# A minibinder against the loop and helices of a BAG domain

A phenylalanine in a loop between helices is the most distinctive residue of this site on a BAG domain protein from Strongyloidea. Leucines and methionines lie nearby, and the helices carry both acidic and basic side chains. The binder is a helical miniprotein of 80 residues. All structures and outcomes described here are computer predictions, and none is measured.

Target sequence: MNFKDNDKILIMGKVSSSLKDDPGFSALVAYEKANLVGLQKQHEQIESDLSAMELNFLDVQKSLEMVKRMEKRLANFTETSMKHLEALDGLSIIGELTSEAQAVRNREKRKSLIDGINTLLNGNDKHVRRLEEYKKKLLGEIIE

Starting binder: QPLPPLSEEELKKMSEEELQKYPREFAKAQLLEFNFFQEDEDEDEDEDDDDEDEAAFAFFRKLADFIKHIQEIIEKAARQ

Predicted structure:
Amino acid sequence: MNFKDNDKILIMGKVSSSLKDDPGFSALVAYEKANLVGLQKQHEQIESDLSAMELNFLDVQKSLEMVKRMEKRLANFTETSMKHLEALDGLSIIGELTSEAQAVRNREKRKSLIDGINTLLNGNDKHVRRLEEYKKKLLGEIIE
Amino acid sequence: QPLPPLSEEELKKMSEEELQKYPREFAKAQLLEFNFFQEDEDEDEDEDDDDEDEAAFAFFRKLADFIKHIQEIIEKAARQ
Repeated sequence: MNFKDNDKILIMGKVSSSLKDDPGFSALVAYEKANLVGLQKQHEQIESDLSAMELNFLDVQKSLEMVKRMEKRLANFTETSMKHLEALDGLSIIGELTSEAQAVRNREKRKSLIDGINTLLNGNDKHVRRLEEYKKKLLGEIIE
Repeated sequence: QPLPPLSEEELKKMSEEELQKYPREFAKAQLLEFNFFQEDEDEDEDEDDDDEDEAAFAFFRKLADFIKHIQEIIEKAARQ
């Protein structure tokens, strides 16, 4: 064995107190990739579909059918997002081998994901209000 | 059976009133051929029909894209 292998072993001892290989951090990254990327895409698709509905090219009755379907999508988005918040809050991210520095990083990563979901929830609340305004417009067209 | 898009030549022959109605009439014709928008509003609509909702929005997106395309043609023709 040469001396560089021994130096590498000592360095790996210090590196093993870092960072990317922590099970808690890896669980957060895996959660993000598995669940939250899709959530972001769903939010973007809802925005696009709502904008297309506001082109108002369907008759009133078919437009109200699309409103009913969108109301369901928005409620499901809220429910799914809230389940993700619960899951992130309950995720075990600090174990017996987690250093204090890594615990701080894991908590910061979880907070970042939670903040991202809350941003999407706030956007979804705006979609709900846009849809309600659109629905009132359609109902006013029927009354006329 | 997709309706073919009207050419720019055909659109130029239409009156202004027809041009403003065409996207809506095209959408109505396409929706009559695609049966996921039922006017009788079956009582089973609130069952687990997430696949039907996704199909409805997928079809709706294609129709919206076509309508936007037609509106661009109409606006282009009106500016000449």

At the start, the binder's second helix lies against the target's loop, N56 to D59, while its third reaches both the loop and the adjoining helices. Each round alters the template, meaning the best design so far. Changes are always in the binder. Both chains have a phenylalanine at position 57, so the two are distinguished throughout.

## The third helix and the target's helical face

Round 1 changes D to L at position 50 and F to R at position 57. The aspartate forms a salt bridge with target K72, and the phenylalanine rests against target D49, M66, R69, M70 and R73. The modelled interface deteriorates, and no reliable pose emerges. An arginine would bring positive charge to a patch lined by methionines and arginines, a plausible mismatch, although the two changes are not separated here.

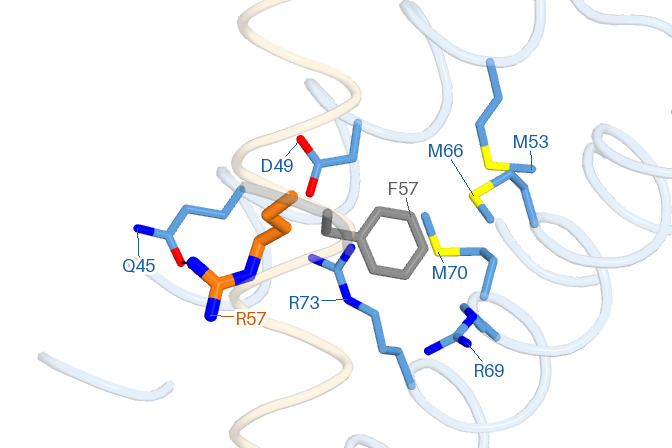
F to R at position 57 near target D49, M66, R69, M70 and R73, with the old side chain gray, the new one orange and target residues blue. The close-ups each come from a single predicted structure, whose polar contacts are dashed; some don't hold up in repeat predictions, and the text doesn't count them.

In round 2, D to E at position 51 accompanies K to Q at position 68. The aspartate has no lasting partner, whereas the lysine touches target L55. Predicted binding is essentially unchanged, and the template stays. E51 makes no steady contact either, and Q68 still reaches L55, suggesting that this contact does not need a charge.

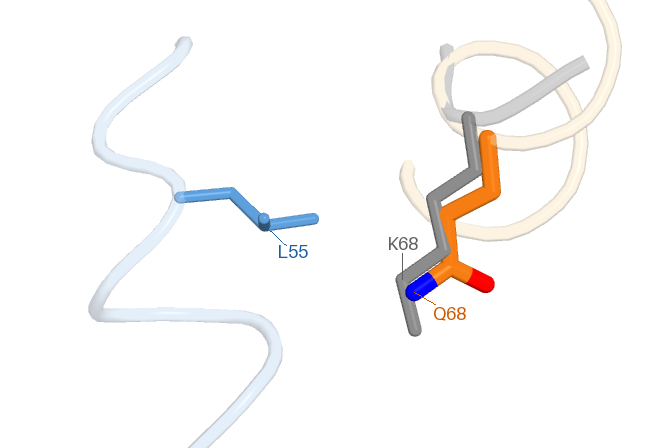
K to Q at position 68, beside target L55.

Round 3 combines E to K at position 54, which has no steady contact, with F to Y at position 57, in the methionine and arginine patch. The variant is a poorer predicted binder and cannot be placed with confidence. Tyrosine adds only a hydroxyl, but burying one without a hydrogen-bond partner is costly. The charge reversal at 54 could also contribute.

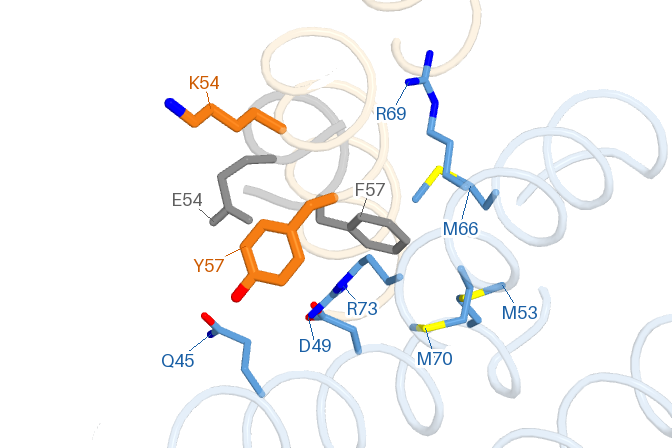
F to Y at position 57 and E to K at position 54, overlaid on the earlier pose with target D49, M53, M66, R69, M70 and R73.

## The hydrophobic contacts and their flanks

Round 4 changes L to M at position 31 and Q to L at position 71. The leucine, in the second helix, touches target L58 and K62, while the glutamine has no regular partner. The modelled interface improves, and both changes enter the template. M31 contacts only L58 in this model, and L71 makes no steady contact, so the contacts do not explain the gain.

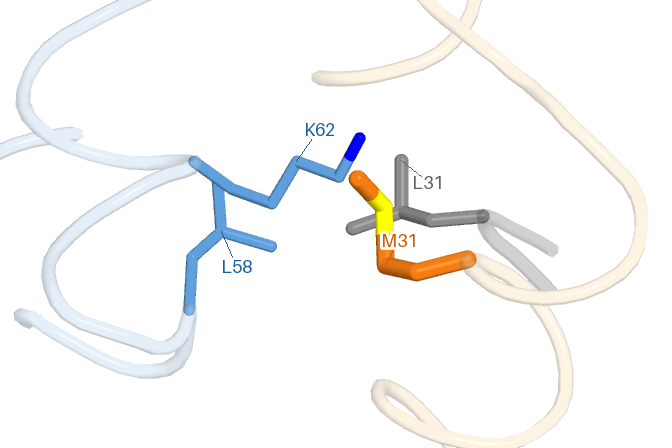
L to M at position 31, with target L58 and K62.

Round 5 pairs F to V at position 57, in the patch around target M66 and M70, with L to F at position 63, which touches the target's F57. Predicted binding falls sharply, leaving no dependable pose. A short, branched valine probably cannot cover the surface that the ring does, and the larger residue at 63 may crowd the loop.

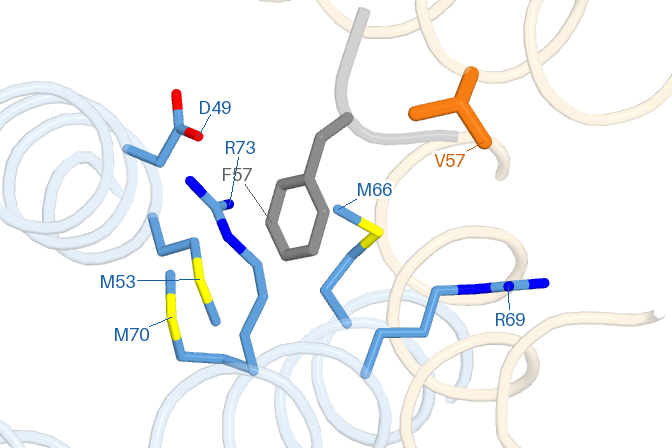
F to V at position 57, superimposed on the earlier pose among target D49, M53, M66, R69, M70 and R73.

Round 6 brings F to Q at position 37 and D to F at position 53. In the template, F37 touches target E65, and D53 forms salt bridges with target R69 and K72. The result is a poorer predicted binder whose placement is uncertain. Phenylalanine cannot replace the charge pairing of an aspartate, which is a likely cause, though the change at 37 may share the blame.

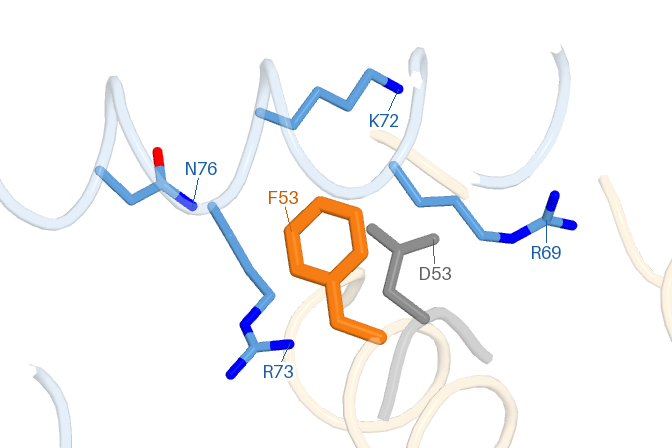
D to F at position 53, near target R69, K72, R73 and N76.

Round 7 changes F to Q at position 60 and A to I at position 64. F60 lies among target A52, M53, F57, L58 and M66, and A64 touches the target's F57. The modelled interface deteriorates severely, with no convincing pose. A polar amide is a poor substitute for a ring in so nonpolar a pocket, and the branched isoleucine may fit badly beside it.

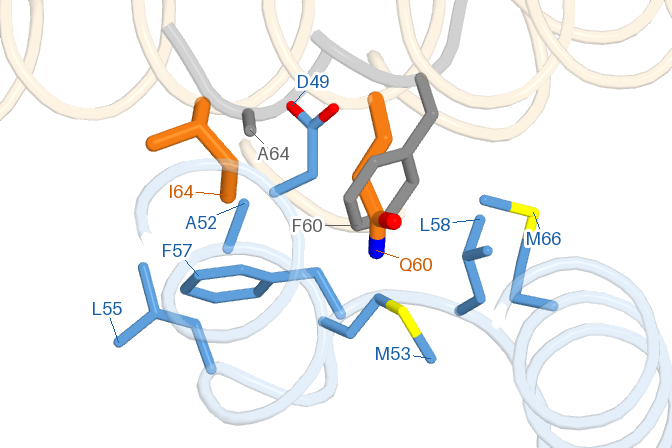
F to Q at position 60 and A to I at position 64, with target A52, M53, L55, F57, L58 and M66.

## The target's loop and the binder's second helix

Round 8 makes the changes K to N at position 28, which has no steady contact, and K to Y at position 68, which touches target L55. This variant is a better predicted binder and becomes the template. N28 hydrogen-bonds to the backbone of target F57 and D59 and lies against L58 and D59. Y68 keeps the L55 contact, while binder F37 loses touch with target E65. A small amide suits exposed loop backbone, making N28 the likelier contributor, although it is not tested alone.

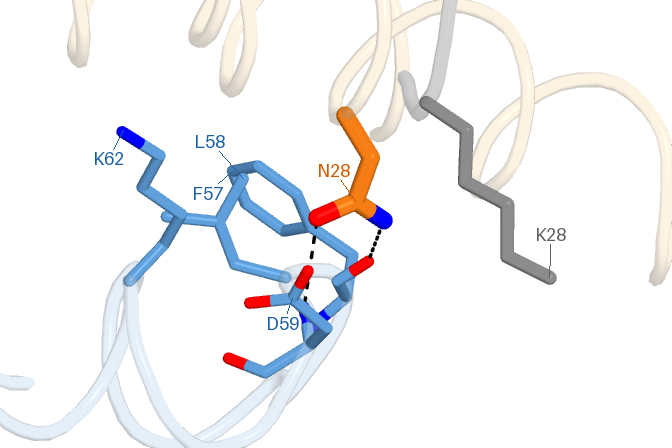
K to N at position 28, beside target F57, L58, D59 and K62.

Round 9 tests D to L at position 44, a residue of the second helix without a regular target partner. The prediction hardly moves, and the aspartate is kept. The leucine finds no partner either, as expected for a position away from the interface.

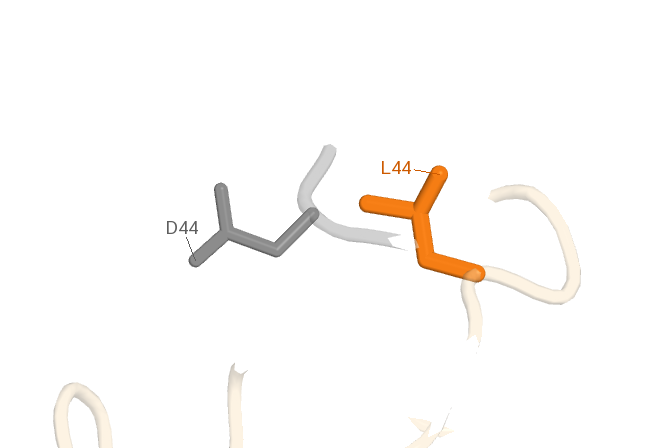
D to L at position 44, with the old binder laid onto the new pose and no target residue close enough to draw.

Round 10 joins R to H at position 24 with L to D at position 32. The arginine touches the target's F57, and the leucine makes no lasting contact. The modelled interface improves, so both are carried forward. H24 remains against F57, D32 forms a salt bridge with target K62, and binder N28 now touches that lysine too. The new charge pair offers the simplest explanation, though the histidine may also help.

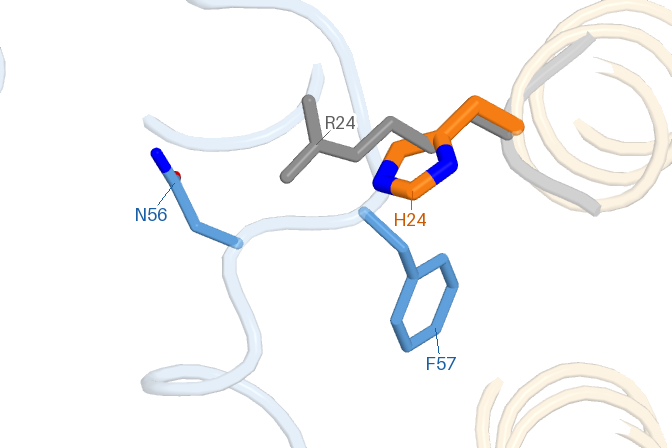
R to H at position 24, next to target N56 and F57.

Round 11 changes D to E at position 32, the residue paired with target K62. Predicted binding is about the same, and D32 stays. Glutamate preserves the salt bridge, although binder N28 no longer touches K62. The charge appears to matter more than the length of the side chain.

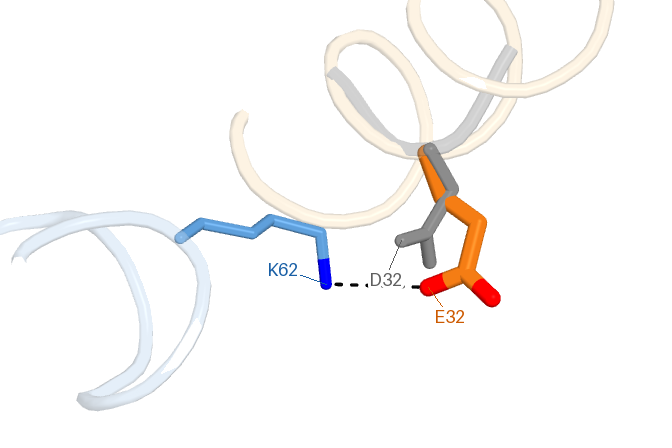
D to E at position 32, with target K62.

In round 12, A to V at position 56 comes with Y to K at position 68; the old residues touch target R69 and L55, respectively. The modelled interface holds level, and the template is retained. V56 reaches target M66 as well as R69, K68 still touches L55, and binder E52 gains a salt bridge with R69. Added contacts thus need not bring a gain. Unless the two changes offset each other, the tyrosine of round 8 contributes little.

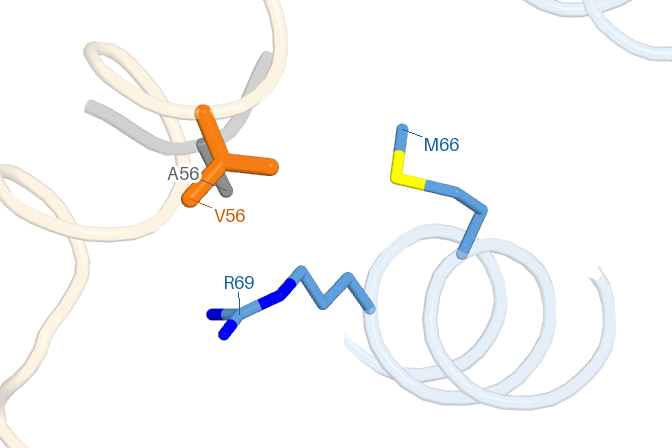
A to V at position 56, beside target M66 and R69.

## The charged rim and the pockets within it

Round 13 changes A to S at position 27, against the target's F57, and D to P at position 53, which pairs with target R69 and K72. The variant is a far poorer predicted binder, and its pose is unresolved. As in round 6, the salt bridges cannot form, and proline may also distort the third helix. Serine adds polarity beside an aromatic ring, so either change could be costly.

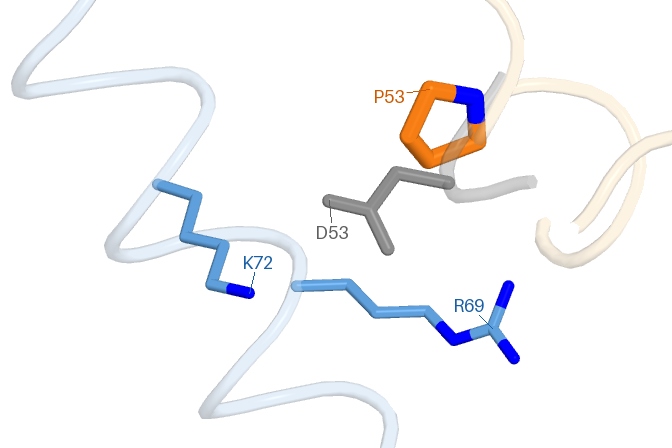
D to P at position 53, with target R69 and K72.

Round 14 introduces F to V at position 60 and R to Q at position 61. F60 occupies the nonpolar pocket by the loop, while R61 touches target Q45 and forms a salt bridge with target D49, close to the like charge of R73. The modelled interface deteriorates greatly, and no trustworthy pose remains. Together with round 7, this suggests that position 60 needs both bulk and nonpolar character, but removing the charge at 61 confounds the comparison.

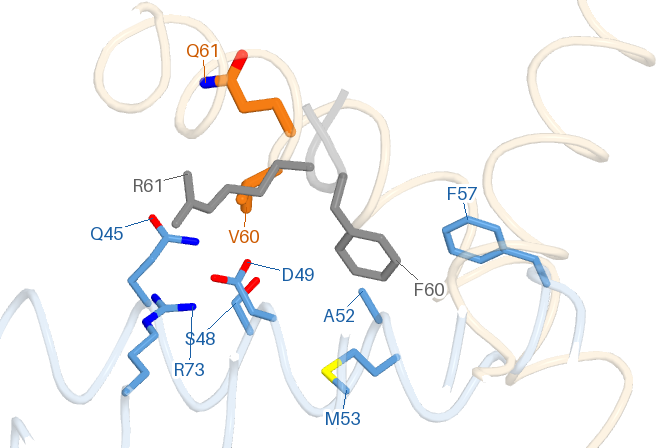
F to V at position 60 and R to Q at position 61, laid onto the earlier pose with target Q45, D49, A52, M53, F57 and R73.

Round 15 changes N to E at position 28, which hydrogen-bonds to the loop backbone, and Q to Y at position 38, which has no steady partner. Predicted binding weakens. E28 loses the hydrogen bonds and sits near the like charge of target D59, while Y38 makes no lasting contact. Binder H24 gains a hydrogen bond to the backbone of target F57, and binder F37 regains target E65, but these apparently fail to compensate. Glutamate cannot donate a hydrogen bond as asparagine can, and repulsion probably adds to the cost.

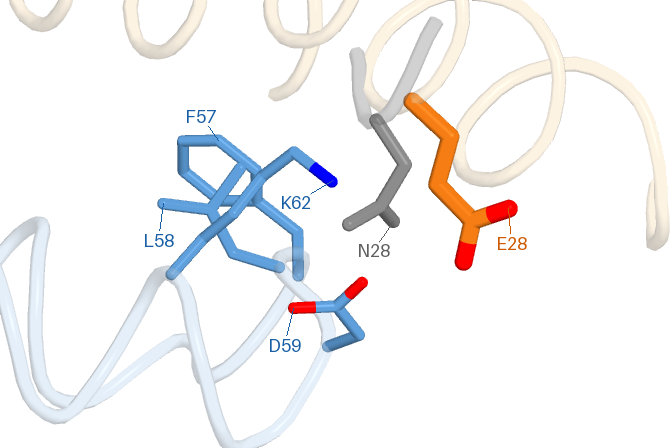
N to E at position 28, near target F57, L58, D59 and K62.

Round 16 combines N to H at position 28, at the loop backbone, with F to Y at position 57, in the methionine and arginine patch. This is a much poorer predicted binder, without a credible pose. Histidine may not reproduce the amide's bonding geometry. Tyrosine at 57 again accompanies a loss, as in round 3, though neither round isolates it.

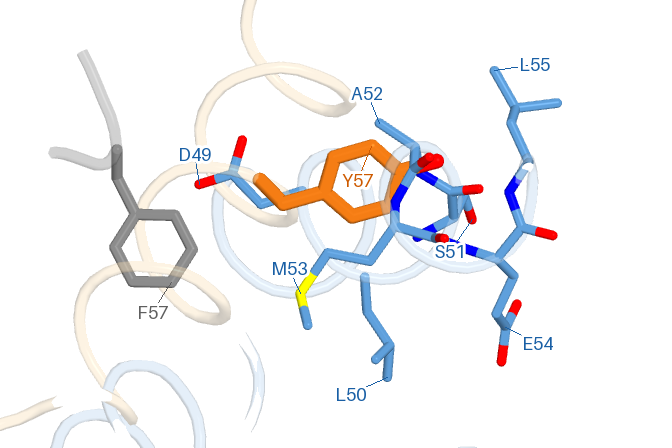
F to Y at position 57, overlaid on the earlier pose, with target D49 through L55 drawn.

Round 17 changes only F to E at position 57, replacing the ring that touches target D49, M66, R69, M70 and R73. The modelled interface deteriorates sharply. E57 forms a salt bridge with R73 but gives up the other contacts, and the pose shifts. Binder F60 leaves target L58 and meets D49, while binder F37 and Y68 pick up target E65 and A52. Binder D50 loses its bridge to K72, and D53 no longer lies against R69. This isolated change indicates that charge pairing cannot replace a broad nonpolar surface here, consistent with the arginine, valine and tyrosine variants.

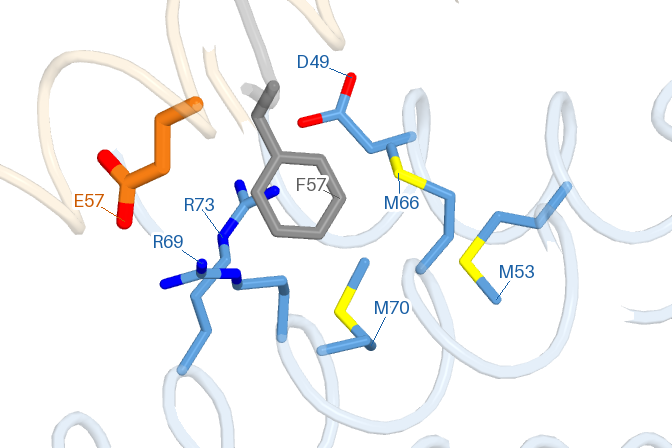
F to E at position 57, among target D49, M53, M66, R69, M70 and R73.

Round 18 changes D to Y at position 50, which is salt-bridged to target K72. Predicted binding stays much as it is, and the aspartate remains. Y50 has no steady contact, so this bridge seems dispensable, perhaps because binder D53 also pairs with K72. That points to position 57 as the likelier source of the loss in round 1.

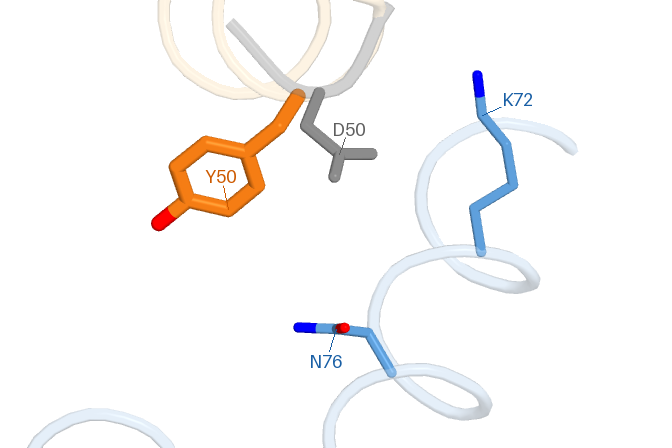
D to Y at position 50, near target K72 and N76.

Round 19 changes A to M at position 64, which touches the target's F57. The modelled interface improves, and the variant becomes the template. M64 keeps that contact and extends to target A52. Binder P23 now meets the target's F57 as binder F60 and L63 lose it; the binder's F57 gains target M53, and the D50 bridge to K72 disappears. A flexible, unbranched side chain probably fills space that alanine leaves open. The isoleucine of round 7 is no fair comparison, since it comes with the loss of F60.

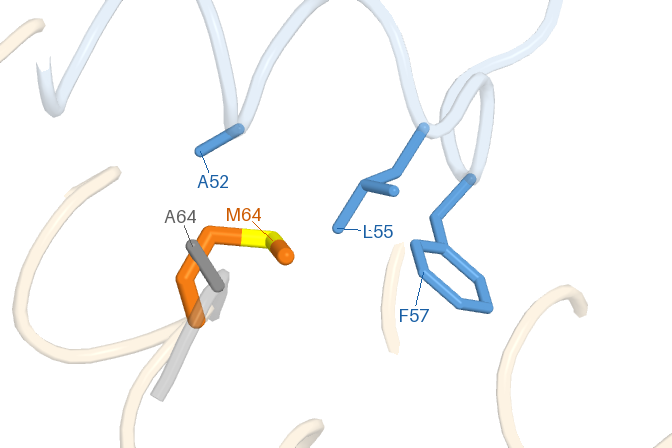
A to M at position 64, with target A52, L55 and F57.

## The assembled interface

The design from round 19 is the best overall, a far better predicted binder than the start, with a confidently modelled interface. It carries H24, N28, M31, D32, M64, Y68 and L71.

Final binder: QPLPPLSEEELKKMSEEELQKYPHEFANAQMDEFNFFQEDEDEDEDEDDDDEDEAAFAFFRKLMDFIYHILEIIEKAARQ

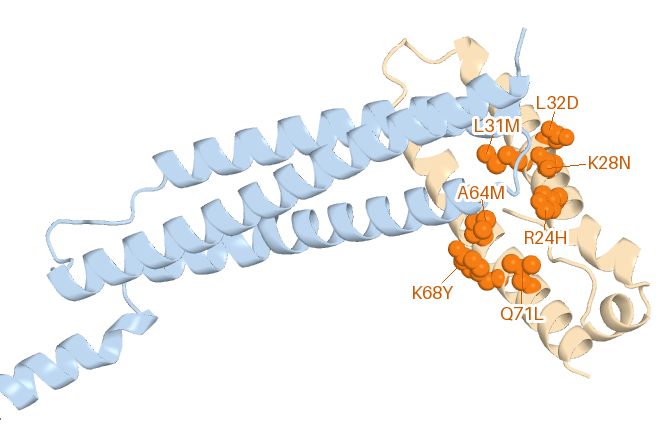
The whole final complex, with the target pale blue, the binder pale orange and side chains that differ from the start as orange spheres.

## What the target wants from a binder

The predictions favor phenylalanines at binder positions 57 and 60, the first across target M53, M66, M70 and the neighboring arginines, the second against A52, M53, L58 and M66. They also favor a largely nonpolar cradle for the target's F57, formed by binder P23, H24, A27, M64, I67 and L71, with M31 against target L58. The evidence is most direct for F57 and M64 of the binder, the two positions here that are changed alone.

Around this core, the favored designs place an asparagine at 28 to bond with the loop backbone, either acid at 32 for target K62, and an aspartate at 53 for R69 and K72. They retain R61 opposite target D49. Positions 44, 50, 51, 56 and 68 appear tolerant of the substitutions tried. The predictions argue against small, charged or more polar replacements for either central phenylalanine, against an acid facing target D59, and against giving up the charge at 53, particularly for proline.